Researcher: The target is a bacterial DUF1844 domain-containing protein: MSETRDEGKEPINERDLFLGLVQSFQAAAMQQMGKVMNPFTEKIERDMAQAKLSIEMLEMLKTRTSGNLTGQEARFLNHVLTELRLNYVAESERGEGEAAKESGTPEDRKNPAKPEGPA

The starting binder is a nanobody: QVQLQESGGGLVQAGGSLRLSCTTSGFRIIDFPNSWFRQAPGEEREFVGAIEPLGFGTYYADSVKGRFTISRDNAKNTFYLQMNSLKTEDTAVYYCAAHKYRALLGSYETYWGQGTQVTVSS

Predicted structure:
Amino acid sequence: MSETRDEGKEPINERDLFLGLVQSFQAAAMQQMGKVMNPFTEKIERDMAQAKLSIEMLEMLKTRTSGNLTGQEARFLNHVLTELRLNYVAESERGEGEAAKESGTPEDRKNPAKPEGPA
Amino acid sequence: QVQLQESGGGLVQAGGSLRLSCTTSGFRIIDFPNSWFRQAPGEEREFVGAIEPLGFGTYYADSVKGRFTISRDNAKNTFYLQMNSLKTEDTAVYYCAAHKYRALLGSYETYWGQGTQVTVSS
């Protein structure tokens, strides 16, 4: 690890793009499973089908990049996939236990009604 | 330290255009969703629009669709709100925001700018 000058004046590199892409799908999947509030609508929204697609995209990415990732990239992707798989199973089982009580369709993107003021 | 600062507000006639800028430091704008909100006197703050990380898409409130456009300049660590066909109801203090996903906490942390006034006269 010899990268010590990493201020904001260096160009975006492929590693940063890859890690950012993985994190973007991580955040999307967690939000789609209802584990993370949508920061724009300020609502918990659930779409397990879309969450599954987000996870499948990362599985595809892992397959297509096999043998071409740094150790750091591979560890991060594997960590994210493990987290998402465990949450997906847990949320699928919770949904089954709550089916009689809840029937909501995942909400489309909506305007936040009451965002907080500046911090 | 994460900081955001809006600029480019001012007085403009209805039907006119204005471009707001949000200059950021302490993070890279490509890594987070970035957004614009606005608040008129005596009203609740409302979402205006957002741009996803890595340019995967943009989203807009119904009241501004087709008139407002969000964009980024990653080299300048700055994102923008282009406002066209302005209406008097667009008068508000406009805030930029960045939403850092905190995976260990399962939540977004939102960082806000200080606000810039846009006034649309008839």

How does it sit?

Modeller: All structures and outcomes here are predictions, with no binding measurements behind them. Numbering runs sequentially along each chain, not by an antibody scheme. Binder P33, S35, F47, A50 and H99 surround F40 in a target loop. CDR2 meets the target's helical L21, CDR3 reaches target Q26, A27, V36 and P39, and binder R28 forms a salt bridge with target D16.

Researcher: What does F to K at position 56 do? This CDR2 ring rests against target L21.

Modeller: It gives a poorer predicted binder, with no reliable placement. Charged lysine probably suits a leucine neighbour less well.

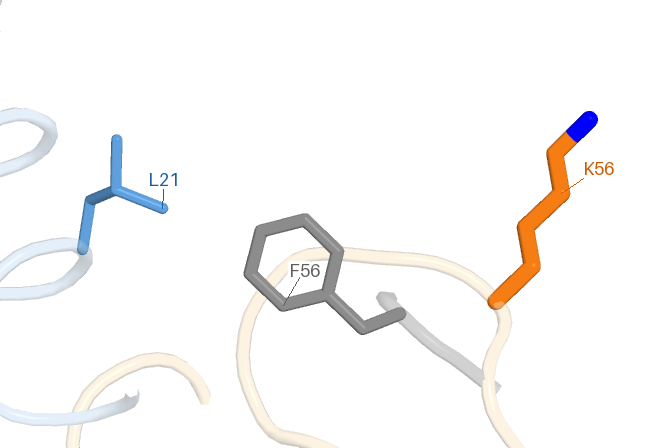
F to K at 56 near target L21, overlaid on the earlier pose, with the old side chain gray, the new orange and the target blue. These views use one predicted model apiece and draw its polar contacts as dashes; some don't hold up in repeat predictions, and the text doesn't count them.

Researcher: And L to F at position 54, also against target L21?

Modeller: That design is a far better predicted binder and becomes the running best. F54 covers target G20, L21 and S24, suggesting that a broad ring fits where glycine leaves the helix surface open. The binder shifts, bringing its P53 onto target S24 while losing R28's salt bridge and I30's contact with target I12.

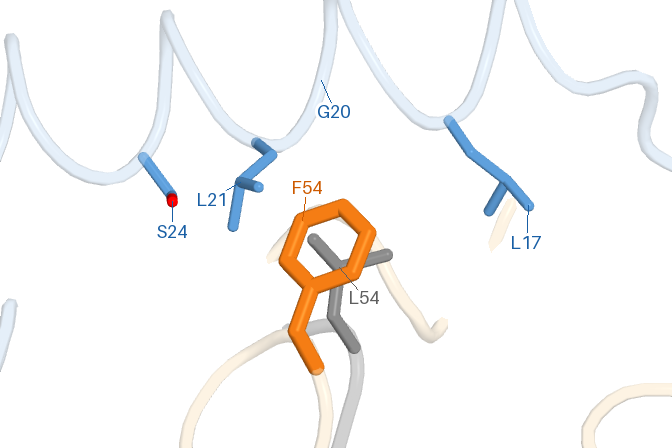
L to F at 54, with target L17, G20, L21 and S24.

Researcher: What about Y to M at position 108, in CDR3? The tyrosine lies against target V36 and P39.

Modeller: The result is a far poorer predicted binder, lacking a dependable pose. A flexible chain may be no substitute for a flat ring here.

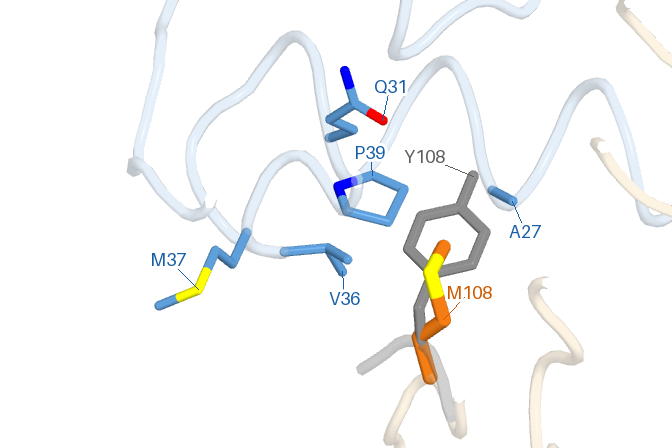
Y to M at 108, overlaid on the earlier pose near target V36 and P39.

Researcher: Take F to V at position 54, where the ring spans target G20, L21 and S24.

Modeller: Valine makes a far poorer predicted binder. It keeps target G20 and L21 but loses S24, probably for lack of reach.

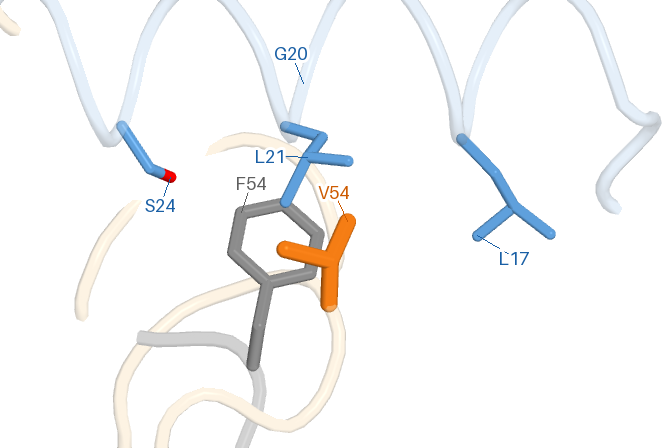
F to V at 54, with target G20, L21 and S24.

Researcher: And S to Y at position 35? This CDR1 serine touches target F40.

Modeller: It is a far poorer predicted binder, and its placement is uncertain. Tyrosine likely crowds the space that target F40 occupies.

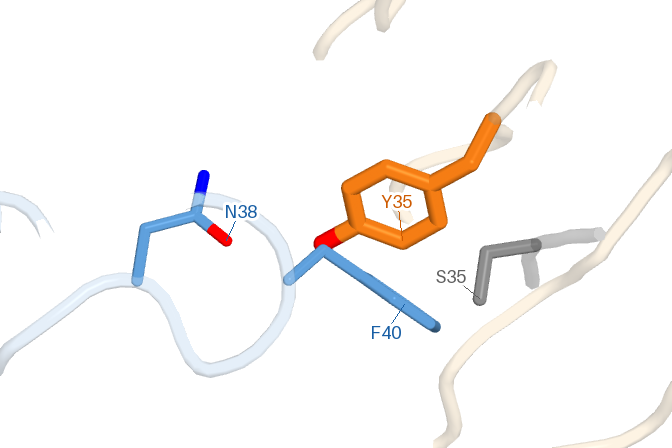
S to Y at 35, with target N38 and F40.

Researcher: How about F to Q at position 54, replacing the ring over target G20, L21 and S24?

Modeller: A poorer predicted binder results. Glutamine touches target L21 and hydrogen-bonds to S24. The binder moves, its F56 trades target L21 for S24, and its R45 loses a salt bridge to target E42. The hydrogen bond apparently cannot repay the lost nonpolar coverage.

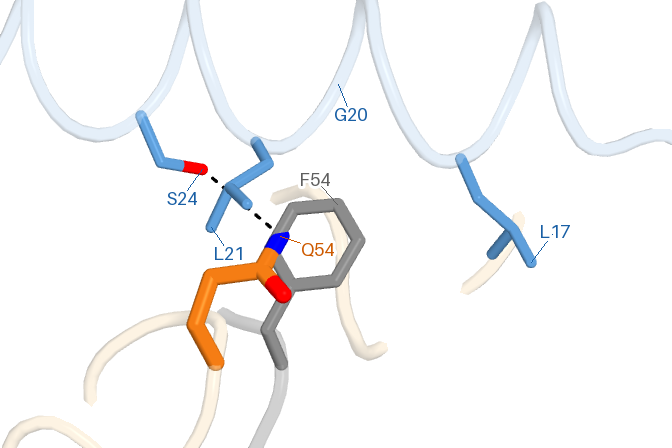
F to Q at 54, with target G20, L21 and S24.

Researcher: Suppose P to Y at position 53 accompanies Y to V at position 101. The proline touches target S24, and the tyrosine target Q26, A27, M30 and V36.

Modeller: Together they make a far poorer predicted binder with no settled pose. Crowding at 53 or lost coverage at 101 could be responsible.

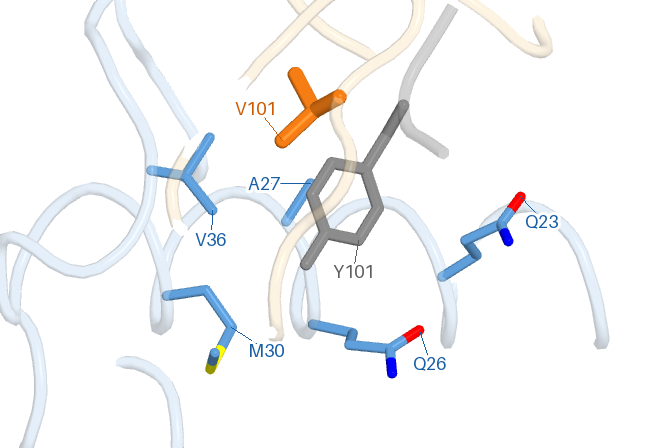
Y to V at 101, overlaid on the earlier pose near target Q26, A27, M30 and V36.

Researcher: What of R to P at position 28 with F to L at position 54? The arginine touches target I12 and D16, hydrogen-bonding to the latter's backbone; the ring covers target G20, L21 and S24.

Modeller: This is a far poorer predicted binder. P28 only grazes target D16, and L54 keeps just target L21. In the altered pose, binder D31 meets target G20 and binder Y108 meets target Q31, but R45's salt bridge goes. The earlier leucine comparison implicates position 54; proline's share is unknown.

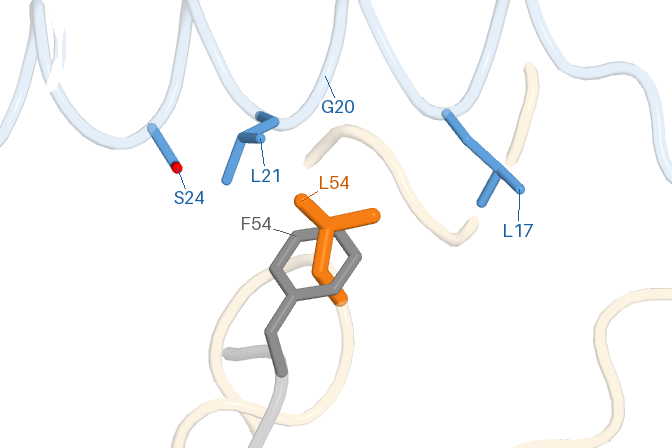
F to L at 54, with target G20, L21 and S24.

Researcher: And P to W at position 33 with P to L at position 53? They touch target F40 and S24, respectively.

Modeller: The pair yields a far poorer predicted binder. W33 still meets target F40, and L53 meets target G20. The binder repositions, gaining contacts that include R28's salt bridge, but its S35 leaves target F40 and its F54 leaves target S24. Either larger residue might distort the fit.

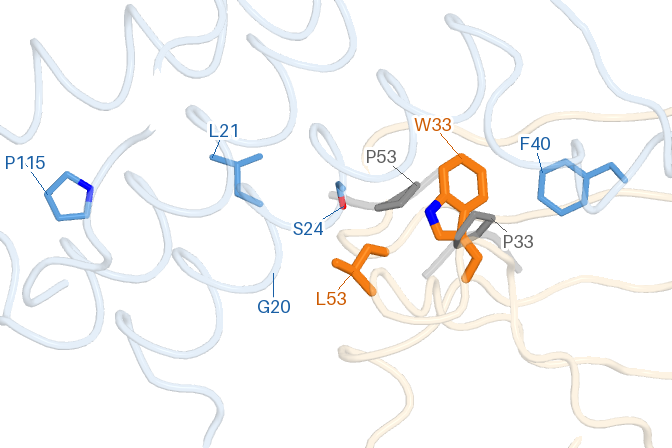
P to W at 33 and P to L at 53, with target G20, S24 and F40.

Researcher: Consider Y to R at position 101, where the ring meets target Q26, A27, M30 and V36.

Modeller: Arginine makes a far poorer predicted binder that cannot be placed reliably. Its charge probably suits this largely nonpolar patch badly.

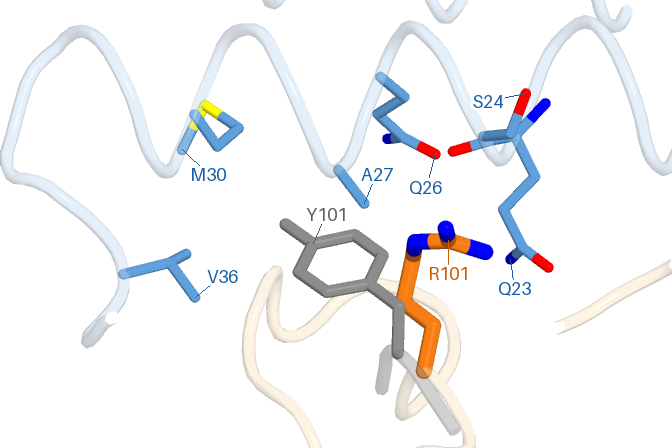
Y to R at 101, overlaid on the earlier pose near target Q26, A27, M30 and V36.

Researcher: What about G to L at position 106? This CDR3 glycine just brushes target K35 and V36.

Modeller: The design is a better predicted binder, so L106 joins F54 in the running best. The pose adjusts and leucine rests on target V36, plausibly burying more nonpolar surface.

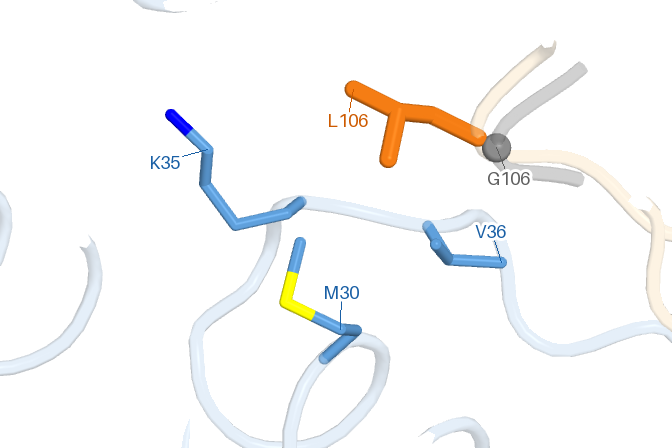
G to L at 106, with target M30, K35 and V36.

Researcher: And L to G at position 104, a CDR3 residue without lasting target contact?

Modeller: That produces a far poorer predicted binder. The pose changes, but glycine makes no lasting contact either, so contacts do not explain it. Leucine may support the loop's shape.

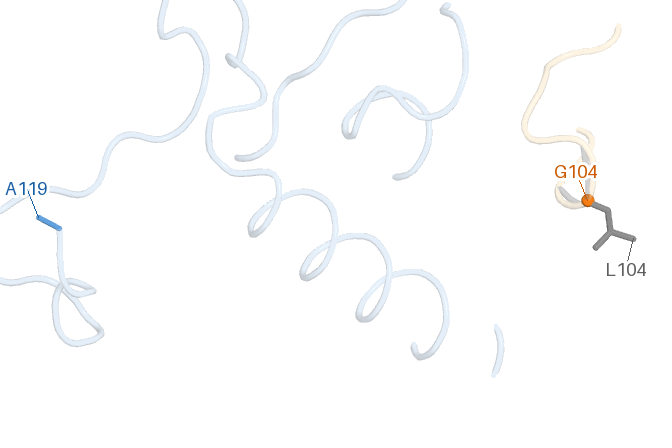
L to G at 104, with target A119.

Researcher: How do Y to K at position 59 and S to K at position 107 fare together? The CDR2 tyrosine touches target F40; the CDR3 serine grazes target V36.

Modeller: They make a better predicted binder, and both enter the running best. Each lysine keeps its predecessor's contact, while a shift brings binder F37 and E52 against target F40. Fuller enclosure of that ring may explain the gain, which neither edit can claim alone.

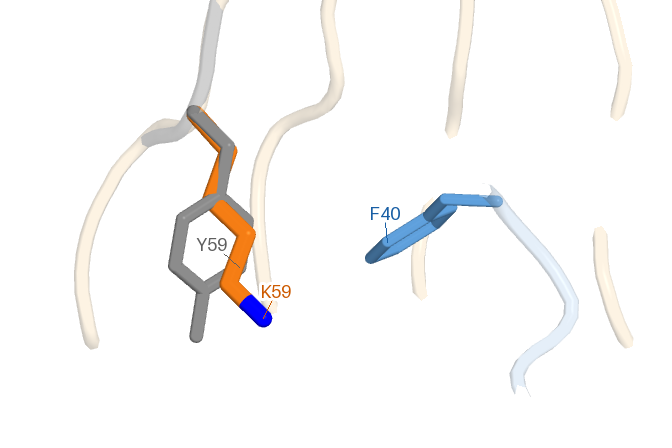
Y to K at 59 beside target F40, with the old binder overlaid on the new pose.

Researcher: What about K to Y at position 59 with L to G at position 106? The lysine touches target F40, and the leucine now only skims target M30, K35 and V36.

Modeller: This is a poorer predicted binder. Y59 meets target F40 and G106 brushes target K35 and V36, but binder F37 and E52 lose target F40. K107 alone apparently cannot sustain the gains.

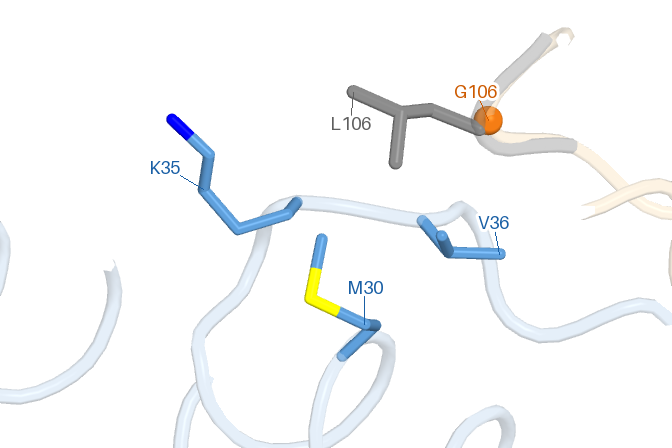
L to G at 106, with target M30, K35 and V36.

Researcher: And Y to N at position 101, currently against target Q26, A27 and V36?

Modeller: Asparagine gives a far poorer predicted binder without a trustworthy pose. It is probably too short and polar to bridge the target's helix and loop.

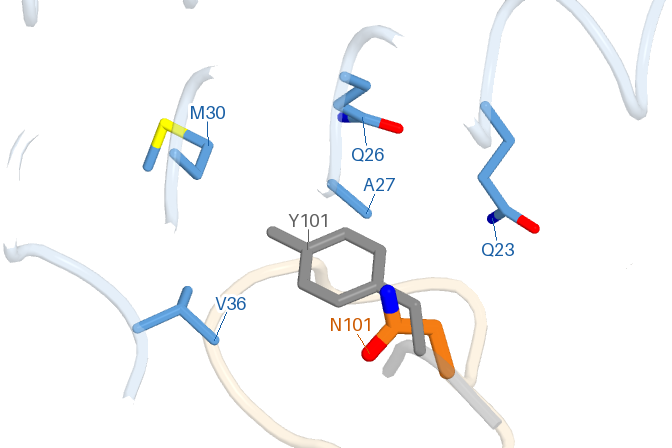
Y to N at 101, overlaid on the earlier pose near target Q26, A27 and V36.

Researcher: What does Y to F at position 108 do, against target V36 and P39?

Modeller: It makes a comparable predicted binder, and the running best keeps tyrosine. F108 retains both contacts and adds target A27, while binder F37 loses target F40. Given the methionine result, the ring seems to matter more than the hydroxyl.

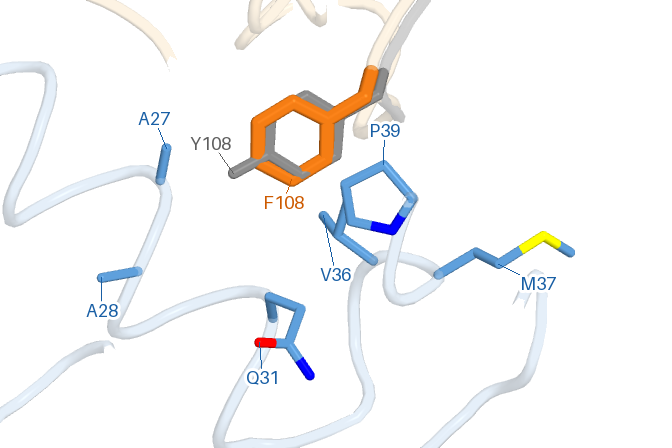
Y to F at 108, with target A27, V36 and P39.

Researcher: And P to I at position 33, beside target F40?

Modeller: That design is a far poorer predicted binder. Isoleucine keeps the contact, but the binder shifts: its S35 and E52 leave target F40, and its P53 leaves target S24. Binder R28 regains its salt bridge and F56 reaches target S24. Proline's compact rigidity may shape the pocket.

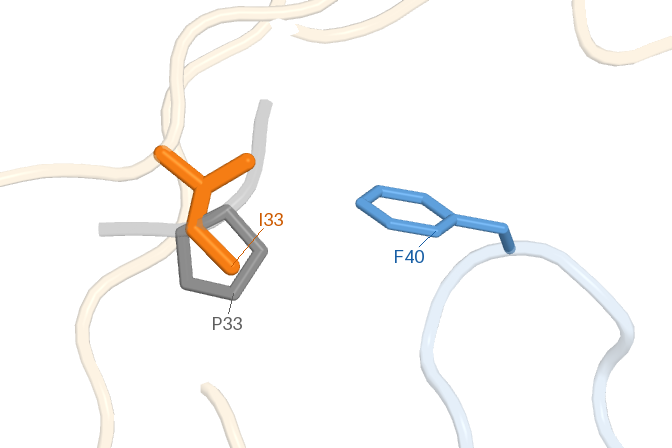
P to I at 33, with target F40.

Researcher: Which design is best overall?

Modeller: The one carrying F54, K59, L106 and K107, a far better predicted binder than the start, with a confidently modelled interface: QVQLQESGGGLVQAGGSLRLSCTTSGFRIIDFPNSWFRQAPGEEREFVGAIEPFGFGTKYADSVKGRFTISRDNAKNTFYLQMNSLKTEDTAVYYCAAHKYRALLLKYETYWGQGTQVTVSS

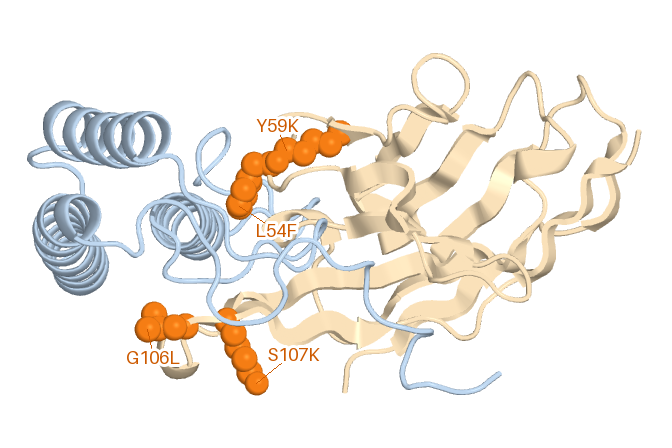
The final complex, target pale blue and binder pale orange, with side chains that differ from the start as orange spheres.

Researcher: What does this target want from a binder?

Modeller: The predictions favor aromatic rings on its helical surface and adjoining loop: binder F54 over target G20, L21 and S24; F56 against target L21 and F25; Y101 across target Q26, A27 and V36; and tyrosine or phenylalanine at 108 against target V36 and P39.

They also favor enclosing target F40 with binder P33, S35, F37, F47, A50, E52, K59 and H99, keeping 33 and 35 compact. Leucine is preferred to glycine at binder positions 104 and 106, and the lysines at 59 and 107 are supported as a pair. They argue against crowding the pocket or replacing the key rings with aliphatic, polar or charged side chains, even when a new hydrogen bond appears.